# Tuning a nanobody against an XkdX family protein

The target is a small XkdX family protein from Bacillota, and the sequence used here may be just one domain of it.

Target sequence: MTFKQAFFKIYDRKINAGEITFSQTGIKKDDFTRLCTEEGFVFDEETLEKISVTMKLTEAEKTMLSDTLEKDIVSK

The binder is a nanobody of 114 residues, numbered sequentially along the chain rather than by an antibody scheme.

Starting sequence: QVQLVESGGGLVQAGGSLRLSCAASGSIGIIYLRGWYRQAPGKQRELVAAILHGVGIEYADSVKGRFTLSRDNAKNTVYLQMNSLKPEDTAVYYCNVATLRSYWGQGTQVTVSS

Modelled complex:
């Protein structure tokens, strides 16, 4: 599972459930479009830390995202 | 698994109008971005107009007030109405649909003569 796949799985569920709005996330629109269109794009550390709070991430969701970043580093 | 059919490009005089269409078909999951990018010779591809999931419609500053993005959900199609065209709008216009994968059309040439 890529970072994009994990992020959008969480984002879509929370948006559709009404738990968050895009503006609440604090994600820059430019970064959102890059995530959509650029292969391998991931948010920077500052944004990742912000969304863990603003998107009300559970520990399972935080782990799902962080595992995708560790895979990218360790991937052979 | 998504196929895109673009249409509507061409040659037009400055001040004129064109309407681009992009129909999507196939195994379409959740769409996170759908709209149009353009690329002029020697320049990077840039966003023109797109519907962003959970956000709304976004336009490049250079086209605000002149271009209008719309959709027909029954036909799974987006349209870009391009009014008051300028020579600087000359570019290849690409339809983009981003699900978990990004899908691009083959591009349609728009040429605006002075």
């Amino acid at each position: 599972m890529t970072f994009k796949q994990a992020f959008f799985k969480i984002y879509d569920r929370k948006i559709n459930a009404g738990e968050i709005t895009f503006s609440q996330t604090g994600i820059k629109k430019d970064d959102f479009t890059r995530l959509c269109t650029e292969e391998g794009f991931v948010f920077d550390e500052e944004t990742l830390e912000k969304i863990s709070v603003t998107m009300k991430l559970t520990e399972a969701e935080k782990t799902m995202l962080s595992d995708t970043l560790e895979k990218d580093i360790v991937s052979k | 698994q998504v196929q895109l059919v673009e249409s509507g490009g061409g040659l037009v005089q400055a001040g004129g109008s064109l309407r681009l269409s992009c129909a999507a078909s196939g195994s379409i999951g959740i769409i996170y971005l759908r709209g149009w990018y353009r690329q002029a010779p020697g320049k990077q591809r840039e966003l023109v107009a797109a519907i962003l999931h959970g956000v709304g419609i976004e336009y490049a500053d250079s086209v605000k007030g002149r271009f209008t993005l719309s959709r027909d959900n029954a036909k799974n199609t987006v349209y870009l109405q391009m009014n008051s065209l300028k020579p600087e709008d000359t570019a290849v216009y690409y339809c983009n649909v981003a699900t978990l994968r990004s899908y691009w059309g083959q591009g349609t040439q728009v040429t605006v003569s002075s």

The site is helical, with target residues Lys4 to Asn16 forming one part and Phe22 to Thr37 the other. At the start, the binder's CDR1 loop rests on target Phe8, Thr33 and Cys36. CDR2 meets Tyr11, Asp12, Phe22, Lys29, Phe32 and Thr33, CDR3 reaches Gln5 and Cys36, and the framework touches Thr37.

All structures and binding outcomes here are computed estimates, and none has been measured. Each variant carries one or two replacements in the binder and is compared with the template, the best design so far.

1. According to the structural model, A98S greatly increases binding. Ala98 in CDR3 simply rests against target Cys36. Serine keeps that contact and adds a hydrogen bond to the Cys36 backbone, while binder Leu33 and Trp104 settle onto target Thr37. The likely benefit is a new polar anchor for very little extra bulk. This variant becomes the template.

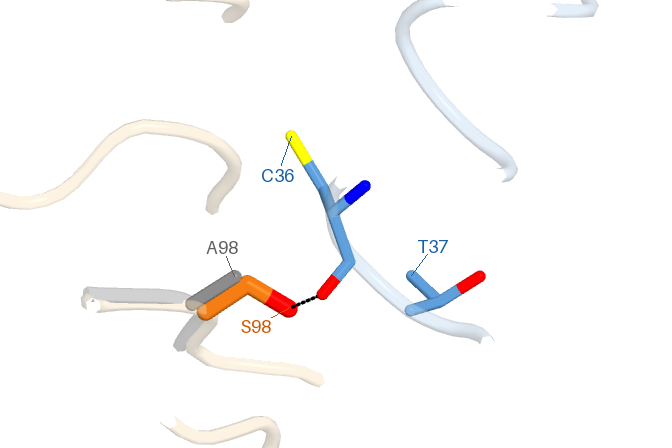
A98S beside target Cys36 and Thr37, with the old side chain in gray, the new one in orange and target residues in blue. Each close-up shows one of several predicted models, with close polar atoms joined by dashes; the text goes by what most predictions agree on, which may be fewer bonds.

2. The predicted effect of S102L is strongly unfavorable. Serine and leucine at this CDR3 position both lie against target Thr37. Binder Ser98 gains a hydrogen bond to target Lys4, but Leu100 loses its backbone bond to that lysine, and binder Leu52 and Trp104 lose packing. The larger side chain may unsettle its neighbors.

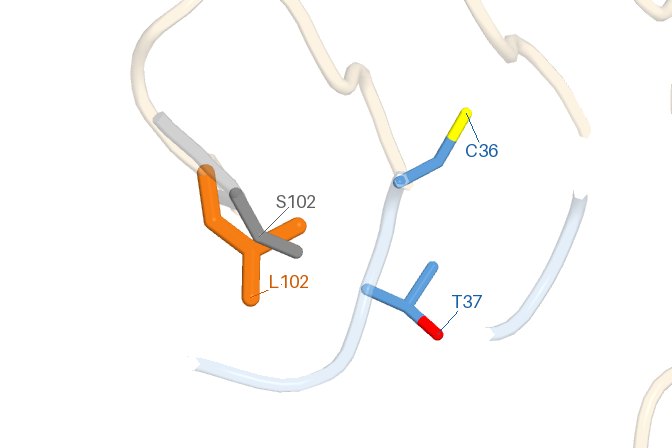
S102L with target Cys36 and Thr37.

3. Taken on its own, N96L appears in the model to disfavor binding sharply. Asn96 in CDR3 only grazes target Thr37, whereas leucine packs against it. Binder Leu33 and Ser102 lose their hold on that threonine, and Leu100 its bond to target Lys4. Despite new hydrogen bonds from binder Ser98 and Ser102, leucine seems to displace better contacts than it supplies.

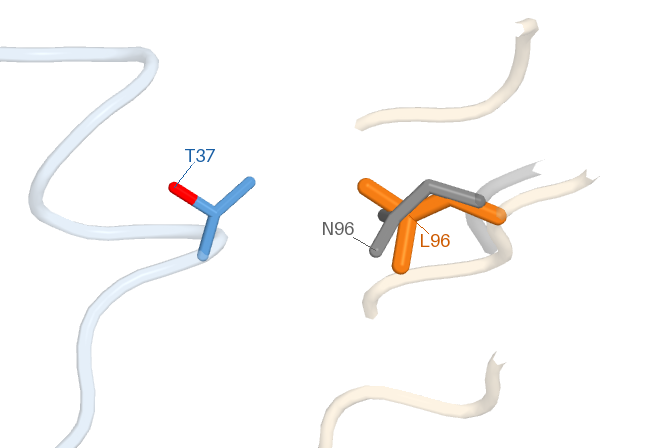
N96L next to target Thr37.

4. Against the template, the variant with N96Y and L100Q is predicted to bind much more weakly. Tyr96 packs on target Thr37 and hydrogen-bonds to the Cys36 backbone, but binder Leu33 and Ser102 again leave Thr37. Gln100 in CDR3 keeps target Gln5 while giving up leucine's contact with Phe8 and the backbone bond to Lys4. Either replacement could be responsible.

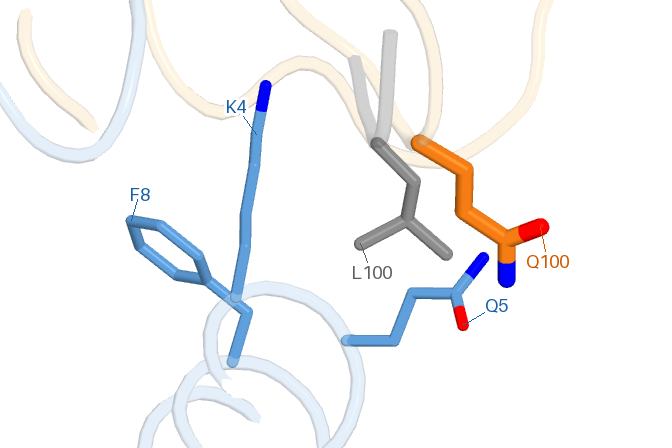
L100Q, one of the pair, with target Lys4, Gln5 and Phe8.

5. In the model, L33W decreases binding by a wide margin. Leu33 in CDR1 sits against target Thr33, Cys36 and Thr37. Tryptophan keeps these partners and adds a hydrogen bond to Thr33, yet binder Leu52, Leu100 and Trp104 all lose contacts. The ring is probably too bulky for this spot.

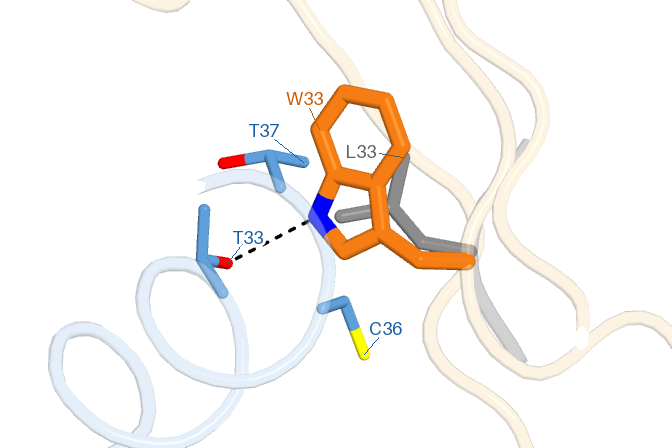
L33W among target Thr33, Cys36 and Thr37.

6. For Y32N with V55D, the computed effect is strongly unfavorable. In the template, Tyr32 of CDR1 leans on target Phe8, and Val55 of CDR2 on Phe22 and Lys29. The variant has no reliable modelled position on the target, so its contacts cannot be read. Putting polar groups against aromatic rings is a plausible cause, though the two replacements cannot be separated.

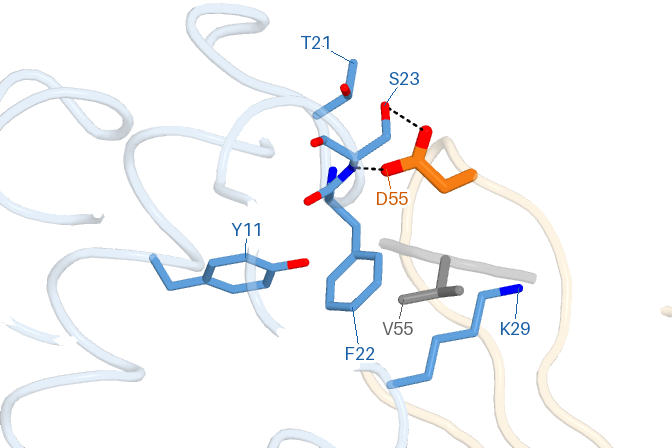
V55D, one of the pair, with target Tyr11, Phe22 and Lys29 among the residues drawn.

7. Taken together, L100S and S102D appear to disfavor binding in the prediction. Ser100 still touches target Gln5, but loses Phe8 and the backbone bond to Lys4. Asp102 only brushes Lys4, Cys36 and Thr37, where serine packed on Thr37. Lost hydrophobic contact, a charge without a firm partner, or both may be to blame.

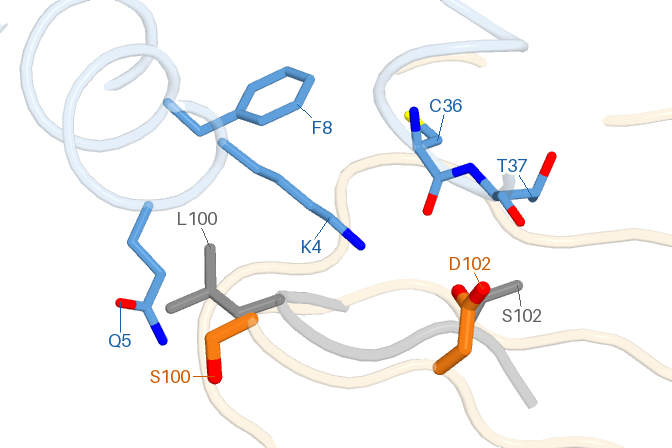
L100S and S102D with target Lys4, Gln5, Phe8, Cys36 and Thr37.

8. The Y32I variant and the template are predicted to bind about equally. Isoleucine keeps tyrosine's contact with target Phe8 and also reaches Phe32 and Cys36, while binder Thr99 and Leu100 lose backbone bonds to target Lys4. Gains and losses may cancel, and an aromatic ring seems optional here. The template keeps Tyr32.

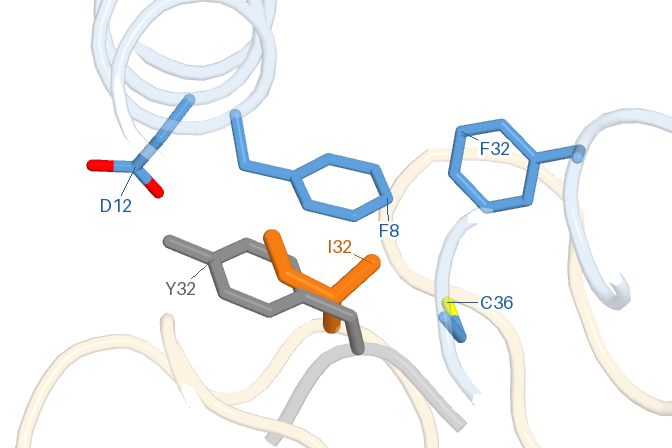
Y32I with target Phe8, Asp12, Phe32 and Cys36.

9. According to the model, V55I leaves binding essentially unchanged. Both side chains touch target Phe22, and isoleucine trades valine's contact with Lys29 for Phe32. Either branched hydrophobic residue seems to suit this patch, and Val55 stays.

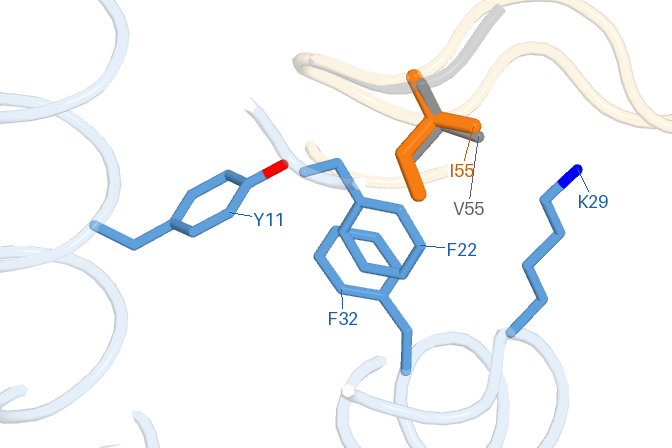
V55I with target Tyr11, Phe22, Lys29 and Phe32.

10. The predicted effect of H53K is favorable. His53 in CDR2 packs on target Tyr11 and hydrogen-bonds to Asp12. Lysine gives up the packing, keeps a backbone hydrogen bond to Tyr11 and forms a salt bridge with Asp12. A full positive charge probably suits the carboxylate better than a mostly neutral histidine does. Lys53 joins the template.

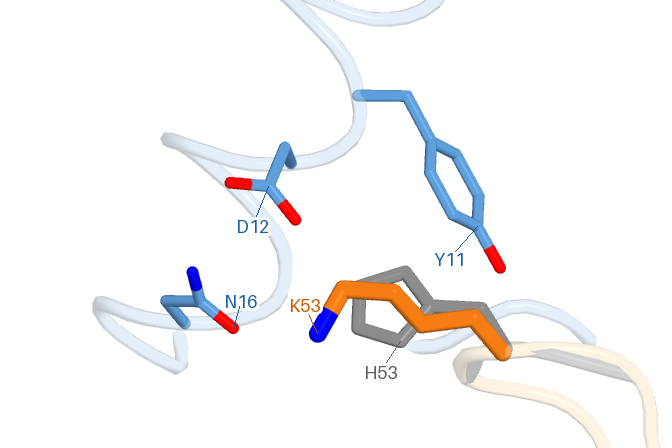
H53K with target Tyr11, Asp12 and Asn16.

11. On its own, I30S appears to favor binding in the model. Ile30 in CDR1 hardly reaches target Asp12, whereas serine hydrogen-bonds to it. Giving that charged group a hydroxyl in place of a greasy neighbor seems to outweigh binder Leu33 slipping off target Thr37. Ser30 is carried forward.

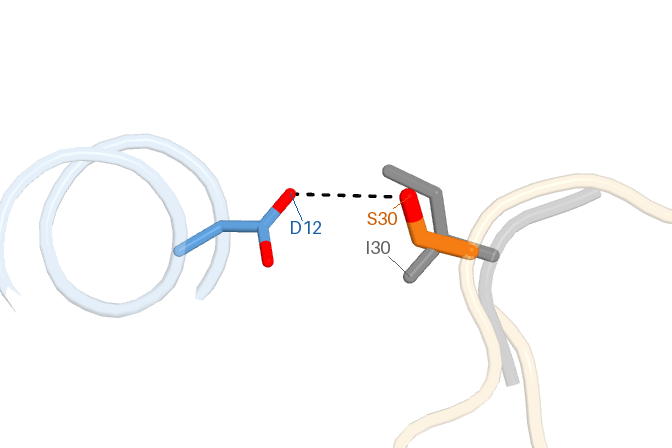
I30S beside target Asp12.

12. Set against the template, the K53D variant is expected to bind far more weakly. The backbone bond to target Tyr11 survives, but lysine's salt bridge to Asp12 goes, as does the hydrogen bond it now makes to Asn16. Aspartate puts a negative charge beside Asp12, and binder Ser30 loses its bond there too. Repulsion is the natural explanation.

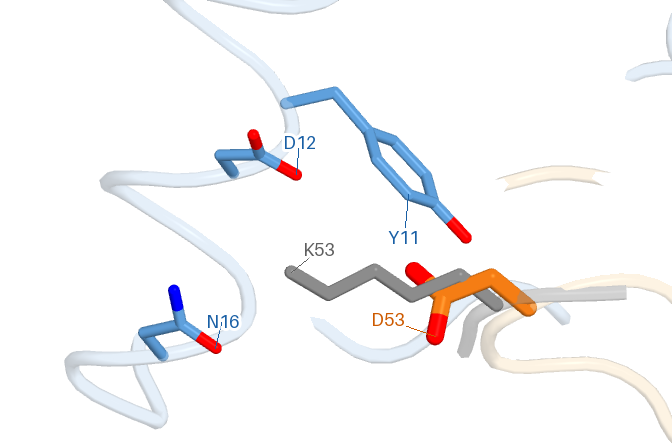
K53D with target Tyr11, Asp12 and Asn16.

13. The model indicates that R101W with S102D decreases binding. Trp101 in CDR3 skims target Lys4 and Gln5, little more than arginine does, and Asp102 stays as loosely placed as serine. Binder Leu100 shifts from target Phe8 to Lys9. That shift may matter, but the contacts offer no clear explanation.

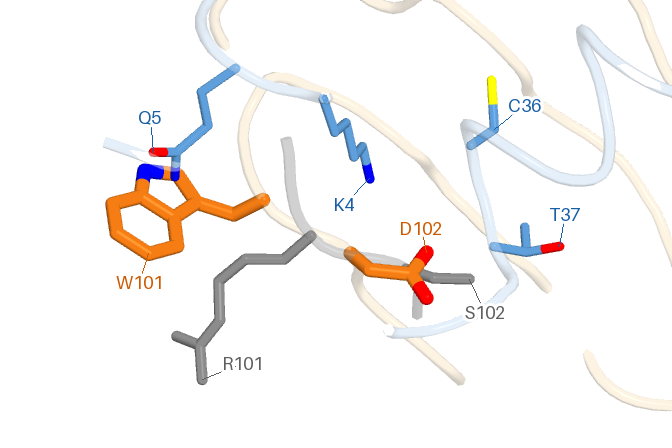
R101W and S102D with target Lys4, Gln5, Cys36 and Thr37.

14. For Y32F with R34M, the computed effect is favorable. Binder Phe32 keeps tyrosine's current contacts with target Phe8 and Asp12 and adds Tyr11, while binder Leu100 gains target Lys9. Neither arginine nor methionine at CDR1 position 34 touches the target steadily. Better aromatic packing could explain the gain, but so could an indirect effect of Met34. Both enter the template.

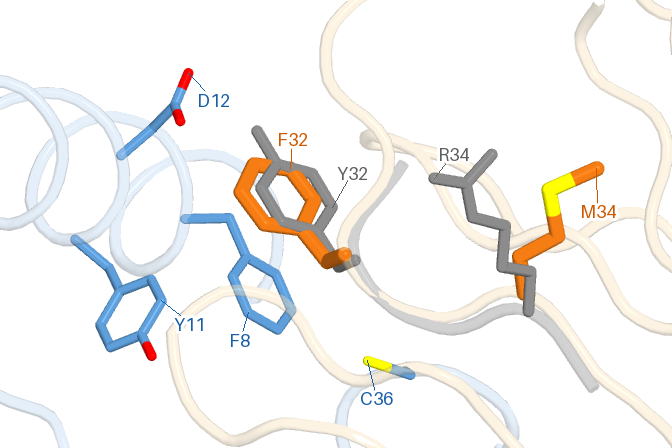
Y32F and R34M with target Phe8, Tyr11, Asp12 and Cys36.

15. Taken as a pair, K53R and S102W appear to disfavor binding heavily in the model. Arginine reproduces lysine's bonds to target Tyr11, Asp12 and Asn16. Trp102 goes well beyond serine's light touch, packing on Lys4, Thr37, Glu38 and Glu39 and bonding to the Cys36 backbone. These added contacts do not explain the drop. The S102L result casts suspicion on bulk at 102, although arginine is never tested alone.

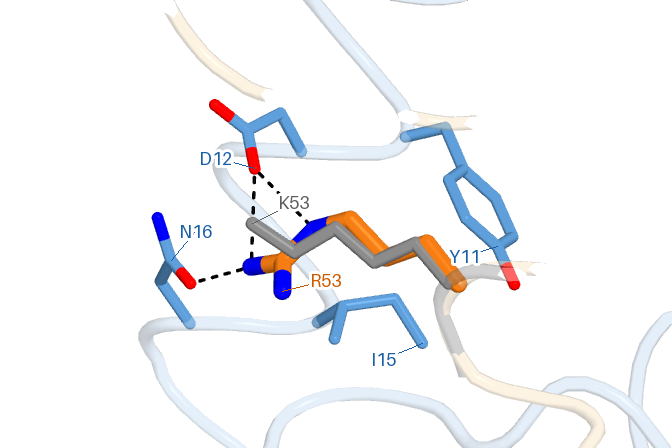
K53R, one of the pair, with target Tyr11, Asp12, Ile15 and Asn16.

16. Compared with the template, the G54A variant is predicted to bind more weakly. Gly54 in CDR2 lies loosely near target Tyr11, Ile15 and Phe22, and alanine packs on Ile15. That contact does not account for the loss, so perhaps the loop needs a backbone shape that glycine adopts more easily.

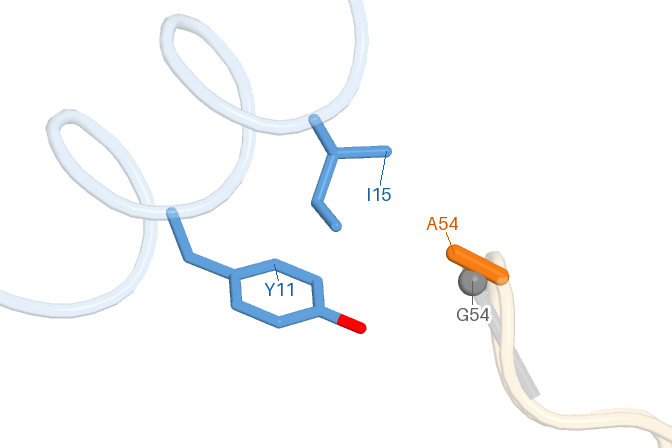
G54A with target Tyr11 and Ile15.

17. According to the model, S102T leaves binding about the same. Threonine turns serine's faint contacts into packing on target Thr37 and a hydrogen bond to the Cys36 backbone. A small, neutral hydroxyl side chain seems acceptable here, but the new contacts bring no clear gain, and Ser102 stays.

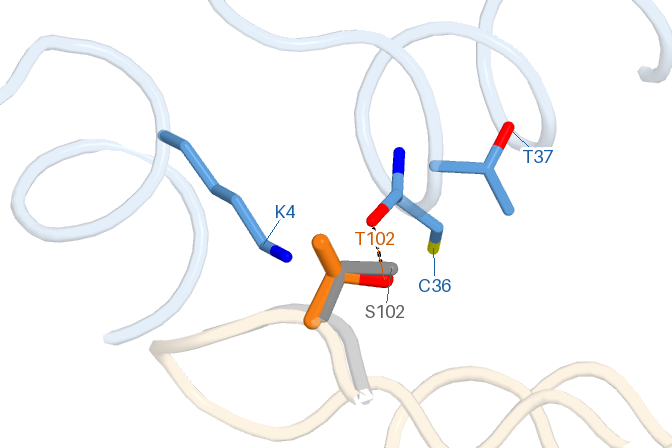
S102T with target Lys4, Cys36 and Thr37.

The best design overall is variant 14, which carries I30S, Y32F, R34M, H53K and A98S. It is predicted to bind far better than the starting nanobody, with a confidently modelled interface.

Final sequence: QVQLVESGGGLVQAGGSLRLSCAASGSIGSIFLMGWYRQAPGKQRELVAAILKGVGIEYADSVKGRFTLSRDNAKNTVYLQMNSLKPEDTAVYYCNVSTLRSYWGQGTQVTVSS

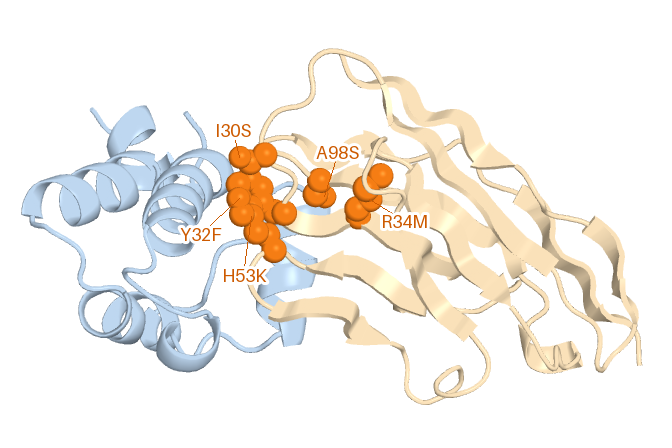
The final complex, with the target in pale blue, the binder in pale orange and side chains that differ from the start as orange spheres.

## What this target wants from a binder

The predictions favor well-placed polar partners: serine at binder position 98 for the backbone of target Cys36, and serine at 30 and lysine at 53 for target Asp12. Binder Glu58 keeps its salt bridge to target Lys29 throughout the accepted designs, though it is never varied.

Around these, the predictions favor hydrophobic side chains of the right size. Binder Phe32, carried forward along with Met34, and Leu100 cover target Phe8. Valine or isoleucine at 55 suits target Phe22, and leucine at 33 fits against target Thr33 and Cys36. Binder Leu52 on target Phe32 and Thr33, and framework Tyr37 and Trp104 on target Thr37, complete the interface but are untested.

The predictions argue against a negative charge at 53, alanine in place of Gly54, and extra bulk at 33, 96 or 102, where the binder meets target Thr37. Polar replacements at 32, 55 and 100, and aspartate at 102, also fare poorly, though only ever in pairs. On this surface, a side chain that gains contacts helps little if its neighbors lose theirs.